Q: Which surface does the binder cover on this target, a dipeptidylpeptidase IV N-terminal domain-containing protein from a Chloroflexota bacterium?

Target sequence: MELIKKYISDLKNISWISYDENSDAVYYQENSVEINANKRKSKIFKIDLQTNINSEVTDGDNDSTPKISPDGKNLAYIKKNKISDNLNLNSLIIKDLSNGKETQITSNNQTIATAYDSTGAFNWNNDSSHIAYTYRNIEERDNDSEPYVVNRIRYRQDVLDG

Starting minibinder: GEEDEKEFERMAKEIKALFRLAEASGEASPEALRRLIRMALKIRKKSTNPKIREFFEDLAAEMLSELNKLVEKEAEKELEKQ

Here is the predicted structure of the unmutated complex.
């Protein structure tokens, strides 16, 4: 039983690789399965290519799509939170890597719109001063039913530390 | 252009061959993997072709998975010494 659990837990895959040339480090999403809970996890790791030190960068089990800013100072990523049985909020988070402070860029009624291409629905500009993203609104119905995602995709560009 | 795309394909084949050789020998070192990962990711950054970018993304992910396994084994050995 333990050998089978170990084999299944070794079925990890890596996606969304973001290389920081400034520090020679790789940020990446690791997807895994928690066998005992039959639950999938996505976590964000960093490996320092100079020292081989591997560490968790964020503390969630549903964190995805890491993208390091071109200047290496900030990490943008998606944190998924469940709102209802059938609805998740995908929040855009920016982590200041110098002090670990996280800022949620999207409001609690906005969810990042998933794109089918490799862009991941958000991107840093070249000088690290802005992040552009697409999102959909989440609204509650008057009858107190489950909240829902508005089917319009919107675009926004935010200035950091503005 | 087409000349840049052929050059990226040549580099991809070279990196994949080096990775497969290191795997087959059973002596893929963390240092060799780090060099290959850096090469793949720098090449990916220069390409605008989605298929080439996906290829280098997948290759880097495979090499990074192997690197993580080696680093985990080294960390386990260090804990057993303490």
């Amino acid at each position: 039983m333990e050998l089978i659990k170990k084999y299944i837990s070794d079925l990890k895959n890596i996606s969304w690789i973001s290389y920081d040339e400034n520090s020679d480090a790789v940020y990446y999403q690791e997807n895994s399965v928690e066998i005992n809970a039959n639950k999938r996890k996505s976590k964000i790791f960093k490996i320092d290519l100079q020292t081989n030190i591997n560490s968790e960068v964020t503390d969630g089990d549903n964190d995805s799509t890491p993208k390091i800013s071109p200047d290496g100072k900030n990490l943008a990523y998606i944190k998924k939170n469940k709102i209802s049985d059938n609805l998740n909020l995908n929040s855009l988070i920016i982590k200041d890597l110098s002090n670990g402070k996280e800022t949620q860029i999207t409001s609690n009624n906005q969810t990042i719109a998933t794109a089918y291409d490799s862009t991941g629905a958000f991107n840093w500009n070249n000088d690290s001063s802005h992040i552009a993203y697409t999102y959909r609104n989440i609204e509650e119905r008057d009858n107190d039913s489950e909240p829902y995602v508005v089917n319009r995709i919107r675009y926004r560009q935010d200035v950091l530390d503005g | 252009g087409e000349e840049d795309e052929k050059e990226f394909e040549r580099m991809a084949k070279e990196i994949k061959a080096l990775f497969r050789l290191a795997e087959a020998s059973g002596e893929a070192s963390p240092e060799a993997l780090r060099r290959l990962i850096r090469m793949a990711l720098k090449i990916r950054k220069k390409s605008t072709n989605p298929k080439i970018r996906e290829f280098f993304e997948d290759l880097a992910a495979e090499m990074l998975s192997e690197l993580n396994k080696l680093v985990e084994k080294e960390a386990e050995k260090e804990l057993e010494k303490q």

A: Its second and third helices lie across the target's strands, covering hydrophobic Ile14, Ile17, Tyr19, Tyr28 and Ile47, with Glu21, Asp24, Leu49 and Asn52 nearby. All structures and binding effects here are computed, not measured.

Q: What do Arg38Ile and Arg44Trp do in the binder's second helix? Arg38 pairs with target Asp24, lies against Leu49 and bonds to its backbone; Arg44 hydrogen-bonds to the target's Ile17 backbone.

A: The mutant is predicted to impair binding and is dropped. Its placement is uncertain, but losing both arginines' polar contacts is a plausible cause.

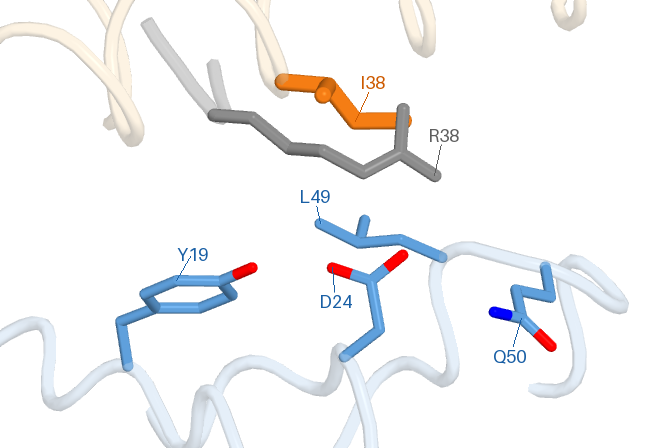
Arg38Ile near Tyr19, Asp24, Leu49 and Gln50, with the old side chain gray, the new one orange and target residues blue. The close-ups each come from a single predicted structure, whose polar contacts are dashed; some don't hold up in repeat predictions, and the text doesn't count them.

Q: And Arg34Gln? This second-helix arginine rests on target Leu49 and hydrogen-bonds to its backbone and to Asn52.

A: Predicted affinity increases, making this the baseline. Glutamine keeps those hydrogen bonds, suggesting that a shorter, neutral side chain suffices. Binder Leu64 also shifts from target Tyr28 toward Ile17.

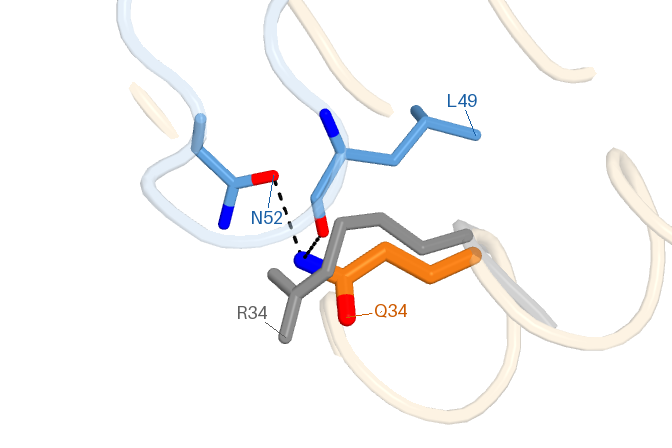
Arg34Gln beside target Leu49 and Asn52.

Q: What about Glu54Gln and Glu57Phe in the third helix? Glu54 has no lasting partner, while Glu57 touches target Ile17 and bonds to the backbone of Trp16 and Ile17.

A: The pair is predicted to be severely damaging and is discarded. Phenylalanine cannot make those hydrogen bonds, but without a reliable model of the complex, the cause stays open.

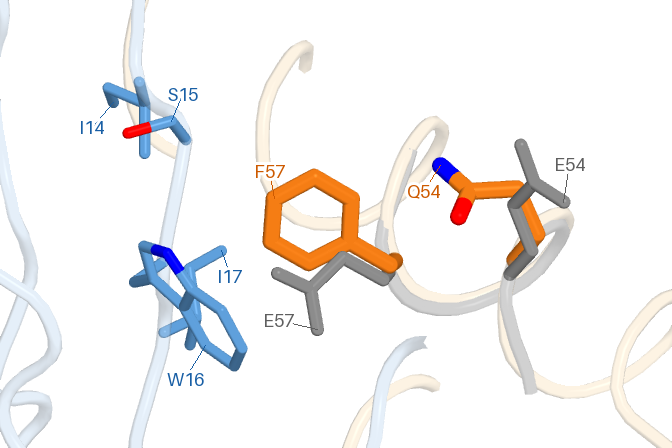
Glu57Phe and Glu54Gln with target Ile14, Ser15, Trp16 and Ile17.

Q: Suppose Glu57Phe comes with Lys42Leu and Ala61Ile instead? Lys42, in the second helix, touches target Tyr19; Ala61, in the third, touches Ile14.

A: This is predicted to stabilize the complex, and all three changes carry forward. Phe57 meets target Trp16, Ile17 and Ser118, Ile61 spans Ile14, Ser15 and Ile17, and Leu42 touches Tyr19 and Glu21. Binder Arg44 switches to the target's Ser118 backbone. Fuller hydrophobic coverage may outweigh the lost hydrogen bonds, though no single change can be credited.

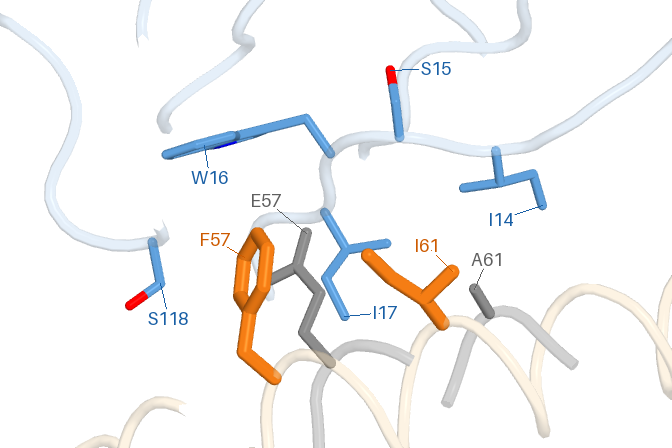
Glu57Phe and Ala61Ile with target Ile14, Ser15, Trp16, Ile17 and Ser118.

Q: How do Ile61Val, Leu64Ile and Leu67Val fare along the third helix? Ile61 covers the target's Ile14 patch, Leu64 touches Ile14, Tyr28 and Ile47, and Leu67 touches Ile47.

A: Predicted affinity decreases sharply, so the baseline stands. No dependable arrangement emerges. The valines shorten the reach, and all three replacements branch near the backbone, which may spoil the helix's fit.

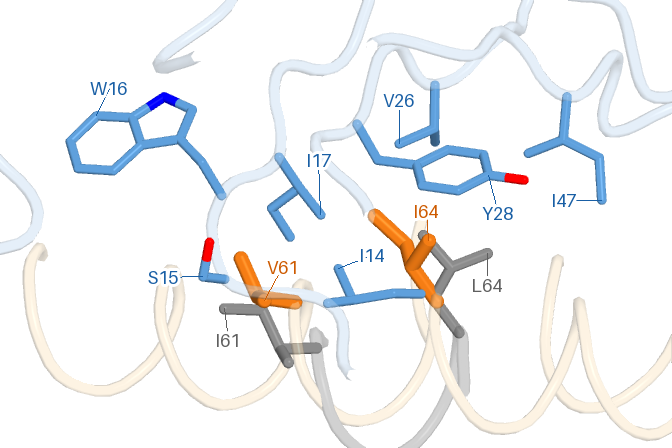
Leu64Ile and Ile61Val overlaid on the baseline's pose, near target Ile14, Ile17, Tyr28 and Ile47.

Q: What of Ser29Asn, Ser47Thr and Phe57Gln? The binder's two loop serines have no regular partners; Phe57 lies against target Trp16, Ile17 and Ser118.

A: The mutant is predicted to be deleterious and is set aside. Gln57 only grazes those residues, the loops still make no steady contact, and binder Arg44 returns to the target's Ile17 backbone. Losing the aromatic surface is the likeliest explanation.

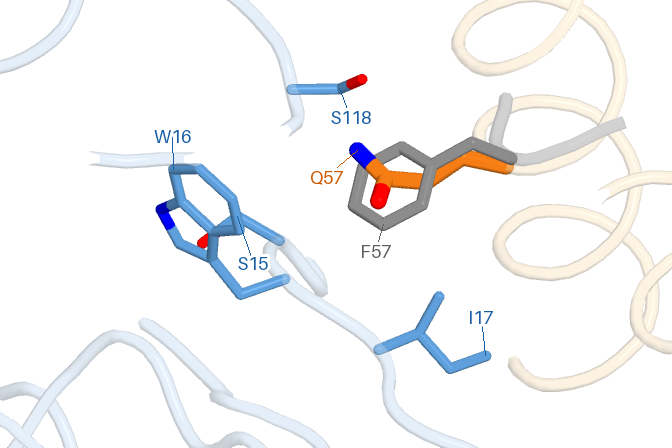
Phe57Gln beside target Ser15, Trp16, Ile17 and Ser118.

Q: And Leu42Lys, Glu54Gln and Val71Ile? Leu42 touches target Tyr19 and Glu21, Glu54 now brushes Ser118, and third-helix Val71 rests on Asn52.

A: Together they are predicted to improve binding, giving a new baseline. Lys42 and Ile71 keep the same partners, while Gln54 hydrogen-bonds to target Ser118's side chain and backbone. Those bonds may help, as may replacing a negative charge near target Asp117. Gln54 and Phe57, predicted to be damaging as a pair earlier, now coexist, so their surroundings seem to matter.

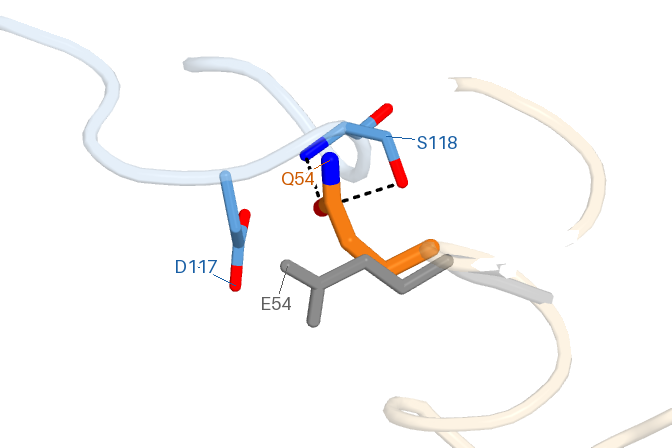
Glu54Gln beside target Asp117 and Ser118.

Q: Does Ser65Thr matter? This third-helix serine skims target Ile14.

A: It is predicted to be neutral and is not adopted. Threonine makes equally faint contact, so its extra methyl apparently adds little.

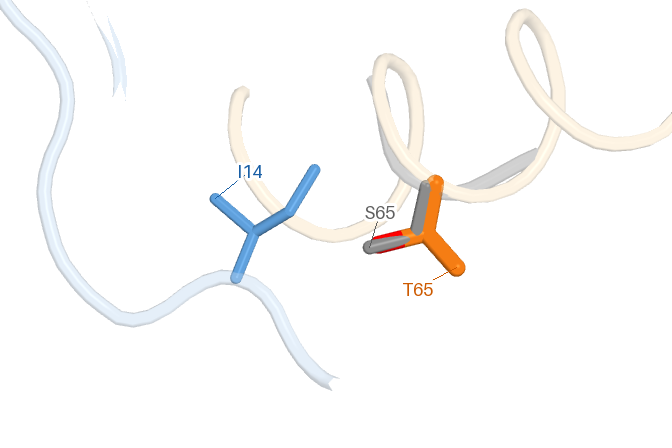
Ser65Thr near target Ile14.

Q: What happens with Arg38Lys? The arginine currently lies against target Tyr19 and forms a salt bridge with Asp24.

A: The change is predicted to destabilize the complex greatly, so arginine stays. Lysine keeps both partners and touches target Leu49, although binder Lys42 loses target Glu21. These contacts hardly explain so large an effect; arginine's broad, flat guanidinium group may offer a geometry that charge alone cannot.

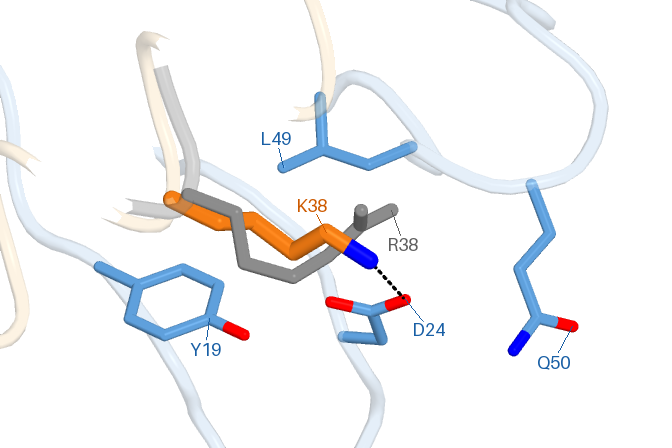
Arg38Lys among target Tyr19, Asp24, Leu49 and Gln50.

Q: How about Lys46Arg, Arg53His and Ser65Thr? Second-helix Lys46 has no steady partner; third-helix Arg53 and Ser65 just brush target Ser118 and Ile14, respectively.

A: Predicted affinity decreases, and the baseline is retained. His53 gains a hydrogen bond to target Ser118, while the other positions' contacts are unchanged, leaving the decline unexplained. Since Ser65Thr alone is predicted to be tolerated, suspicion falls on the other two changes.

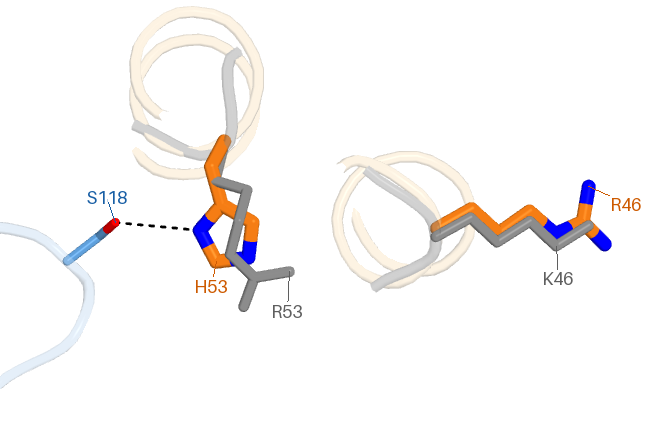
Arg53His and Lys46Arg, shown with target Ser118.

Q: What do Leu64Tyr, Glu72Arg and Glu76Ala do in the third helix? Leu64 sits among target Ile14, Tyr28 and Ile47, Glu72 pairs with target Lys12, and Glu76 has no consistent contact.

A: They are predicted to be highly deleterious, and none is kept. The binder cannot be placed with confidence. Tyrosine may crowd leucine's site, and Arg72 could repel target Lys12.

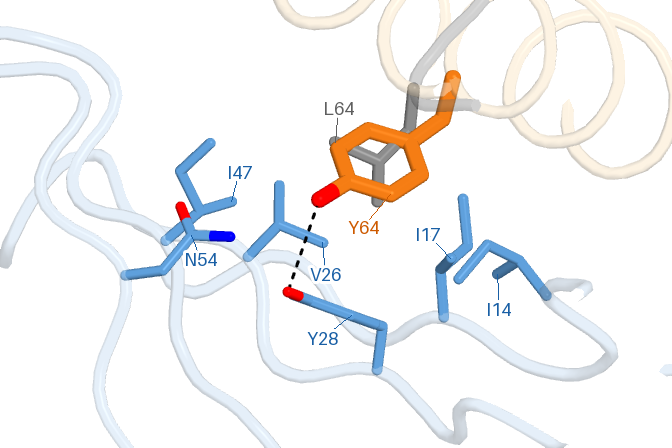
Leu64Tyr near target Ile14, Ile17, Val26, Tyr28, Ile47 and Asn54.

Q: And Pro30Thr in the second helix, with Ala60Phe and Ser65Phe in the third? The original residues lightly touch target Asn52, Ile17 and Ile14, respectively.

A: This mutant is predicted to impair binding severely and is discarded. Its position on the target is unresolved. Light contact need not mean spare room, and the rings may hold the helix off the strands.

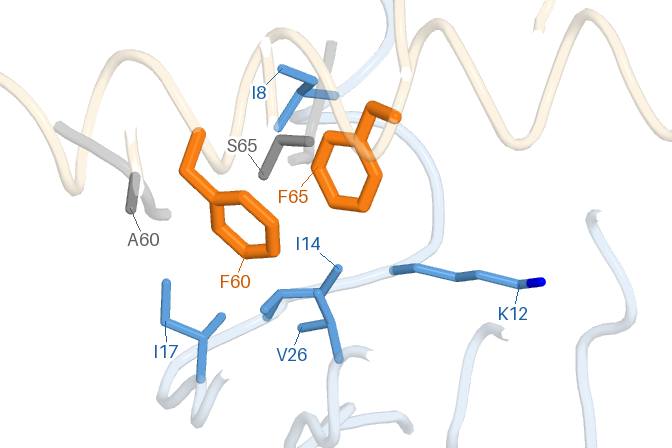
Ala60Phe and Ser65Phe with target Ile8, Lys12, Ile14, Ile17 and Val26.

Q: What about Lys42Phe, Ile61Val and Leu64Met? Lys42 touches target Tyr19 and Glu21, while Ile61 and Leu64 flank target Ile14.

A: Predicted affinity decreases steeply, leaving the baseline in place. Again there is no trustworthy bound structure. Each mutant altering both Ile61 and Leu64 fares poorly, suggesting that shape matters here beyond hydrophobicity, though Phe42 could contribute.

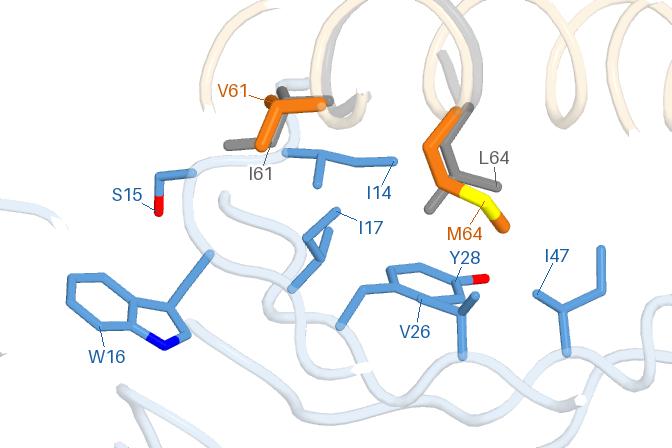
Leu64Met and Ile61Val near target Ile14, Ile17, Tyr28 and Ile47.

Q: How do Leu41Met, Arg53Met and Asn68Gly fare? Second-helix Leu41 lies on target Ile17 and Tyr19, Arg53 grazes Ser118, and third-helix Asn68 hydrogen-bonds to target Tyr28 and Asn54.

A: They are predicted to be strongly damaging and are left behind. Met41 keeps its partners and Met53 skims target Ser118 and Thr119, but Gly68 loses the hydrogen bonds. Binder Lys42 also leaves target Tyr19 and Glu21, and Leu64 leaves Ile47. Glycine, which tends to loosen helices, is the leading suspect.

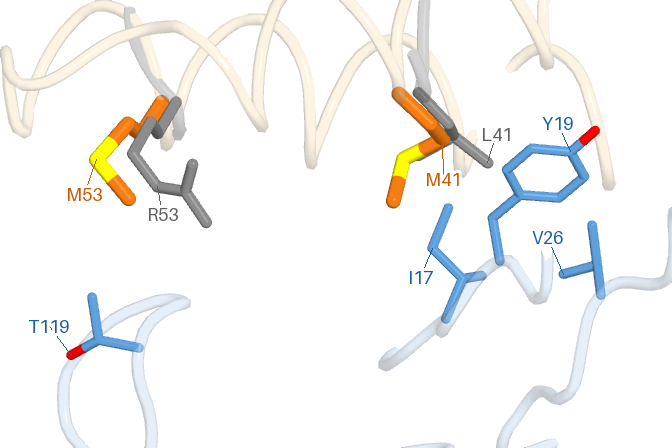
Leu41Met and Arg53Met with target Ile17, Tyr19, Val26 and Thr119.

Q: And Lys16Glu in the binder's first helix, with Ser47Thr in a loop? Neither original residue has a steady target contact.

A: The pair is predicted to be advantageous and becomes the baseline. Neither replacement gains a lasting partner, although binder Arg38 regains its bond to the target's Leu49 backbone. Any effect is probably indirect, and the contacts do not reveal its source.

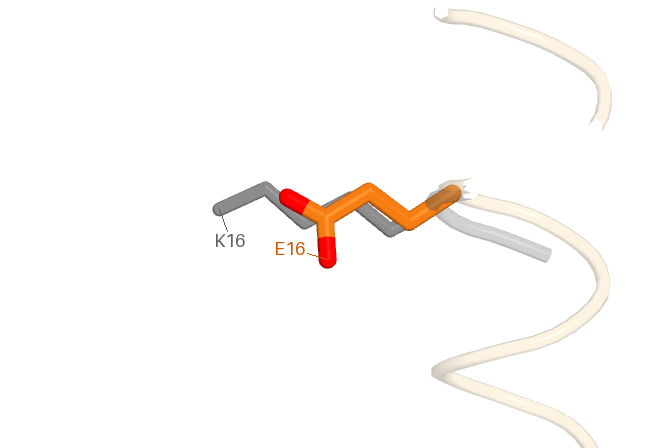
Lys16Glu, with no target residue close enough to be drawn.

Q: Which design comes out best overall?

A: That one, with a confidently modelled interface and much higher predicted affinity than the start. It carries Lys16Glu, Arg34Gln, Ser47Thr, Glu54Gln, Glu57Phe, Ala61Ile and Val71Ile, with Lys42 restored.

Its sequence: GEEDEKEFERMAKEIEALFRLAEASGEASPEALQRLIRMALKIRKKTTNPKIRQFFFDLAIEMLSELNKLIEKEAEKELEKQ

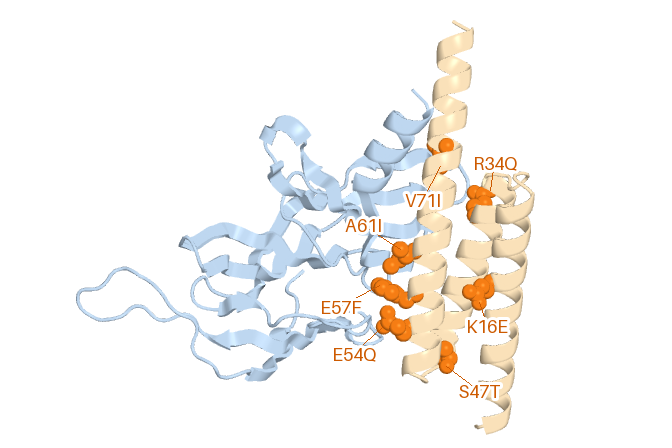
The whole final complex, target pale blue and binder pale orange, with side chains that differ from the start as orange spheres.

Q: What does this target want from a binder?

A: The predictions favor a closely fitted hydrophobic center: binder Phe57 on target Trp16 and Ile17, Ile61 and Leu64 around Ile14, Leu67 on Ile47, and Leu41 on Ile17 and Tyr19.

Around it, they favor specific polar partners: binder Arg38 for target Asp24, Lys42 and Lys45 for Glu21, Gln54 and Arg44 for Ser118, and Asn68 for Tyr28 and Asn54. At the edge, binder Gln34 and Ile71 rest on target Leu49 and Asn52, respectively, and Glu76 pairs with target Lys5.

They disfavor lysine at binder position 38. Less certainly, because these changes come in groups, they argue against shrinking Ile61, reshaping Leu64, replacing Phe57 with glutamine, placing bulky rings at binder positions 60 and 65, or putting glycine at 68.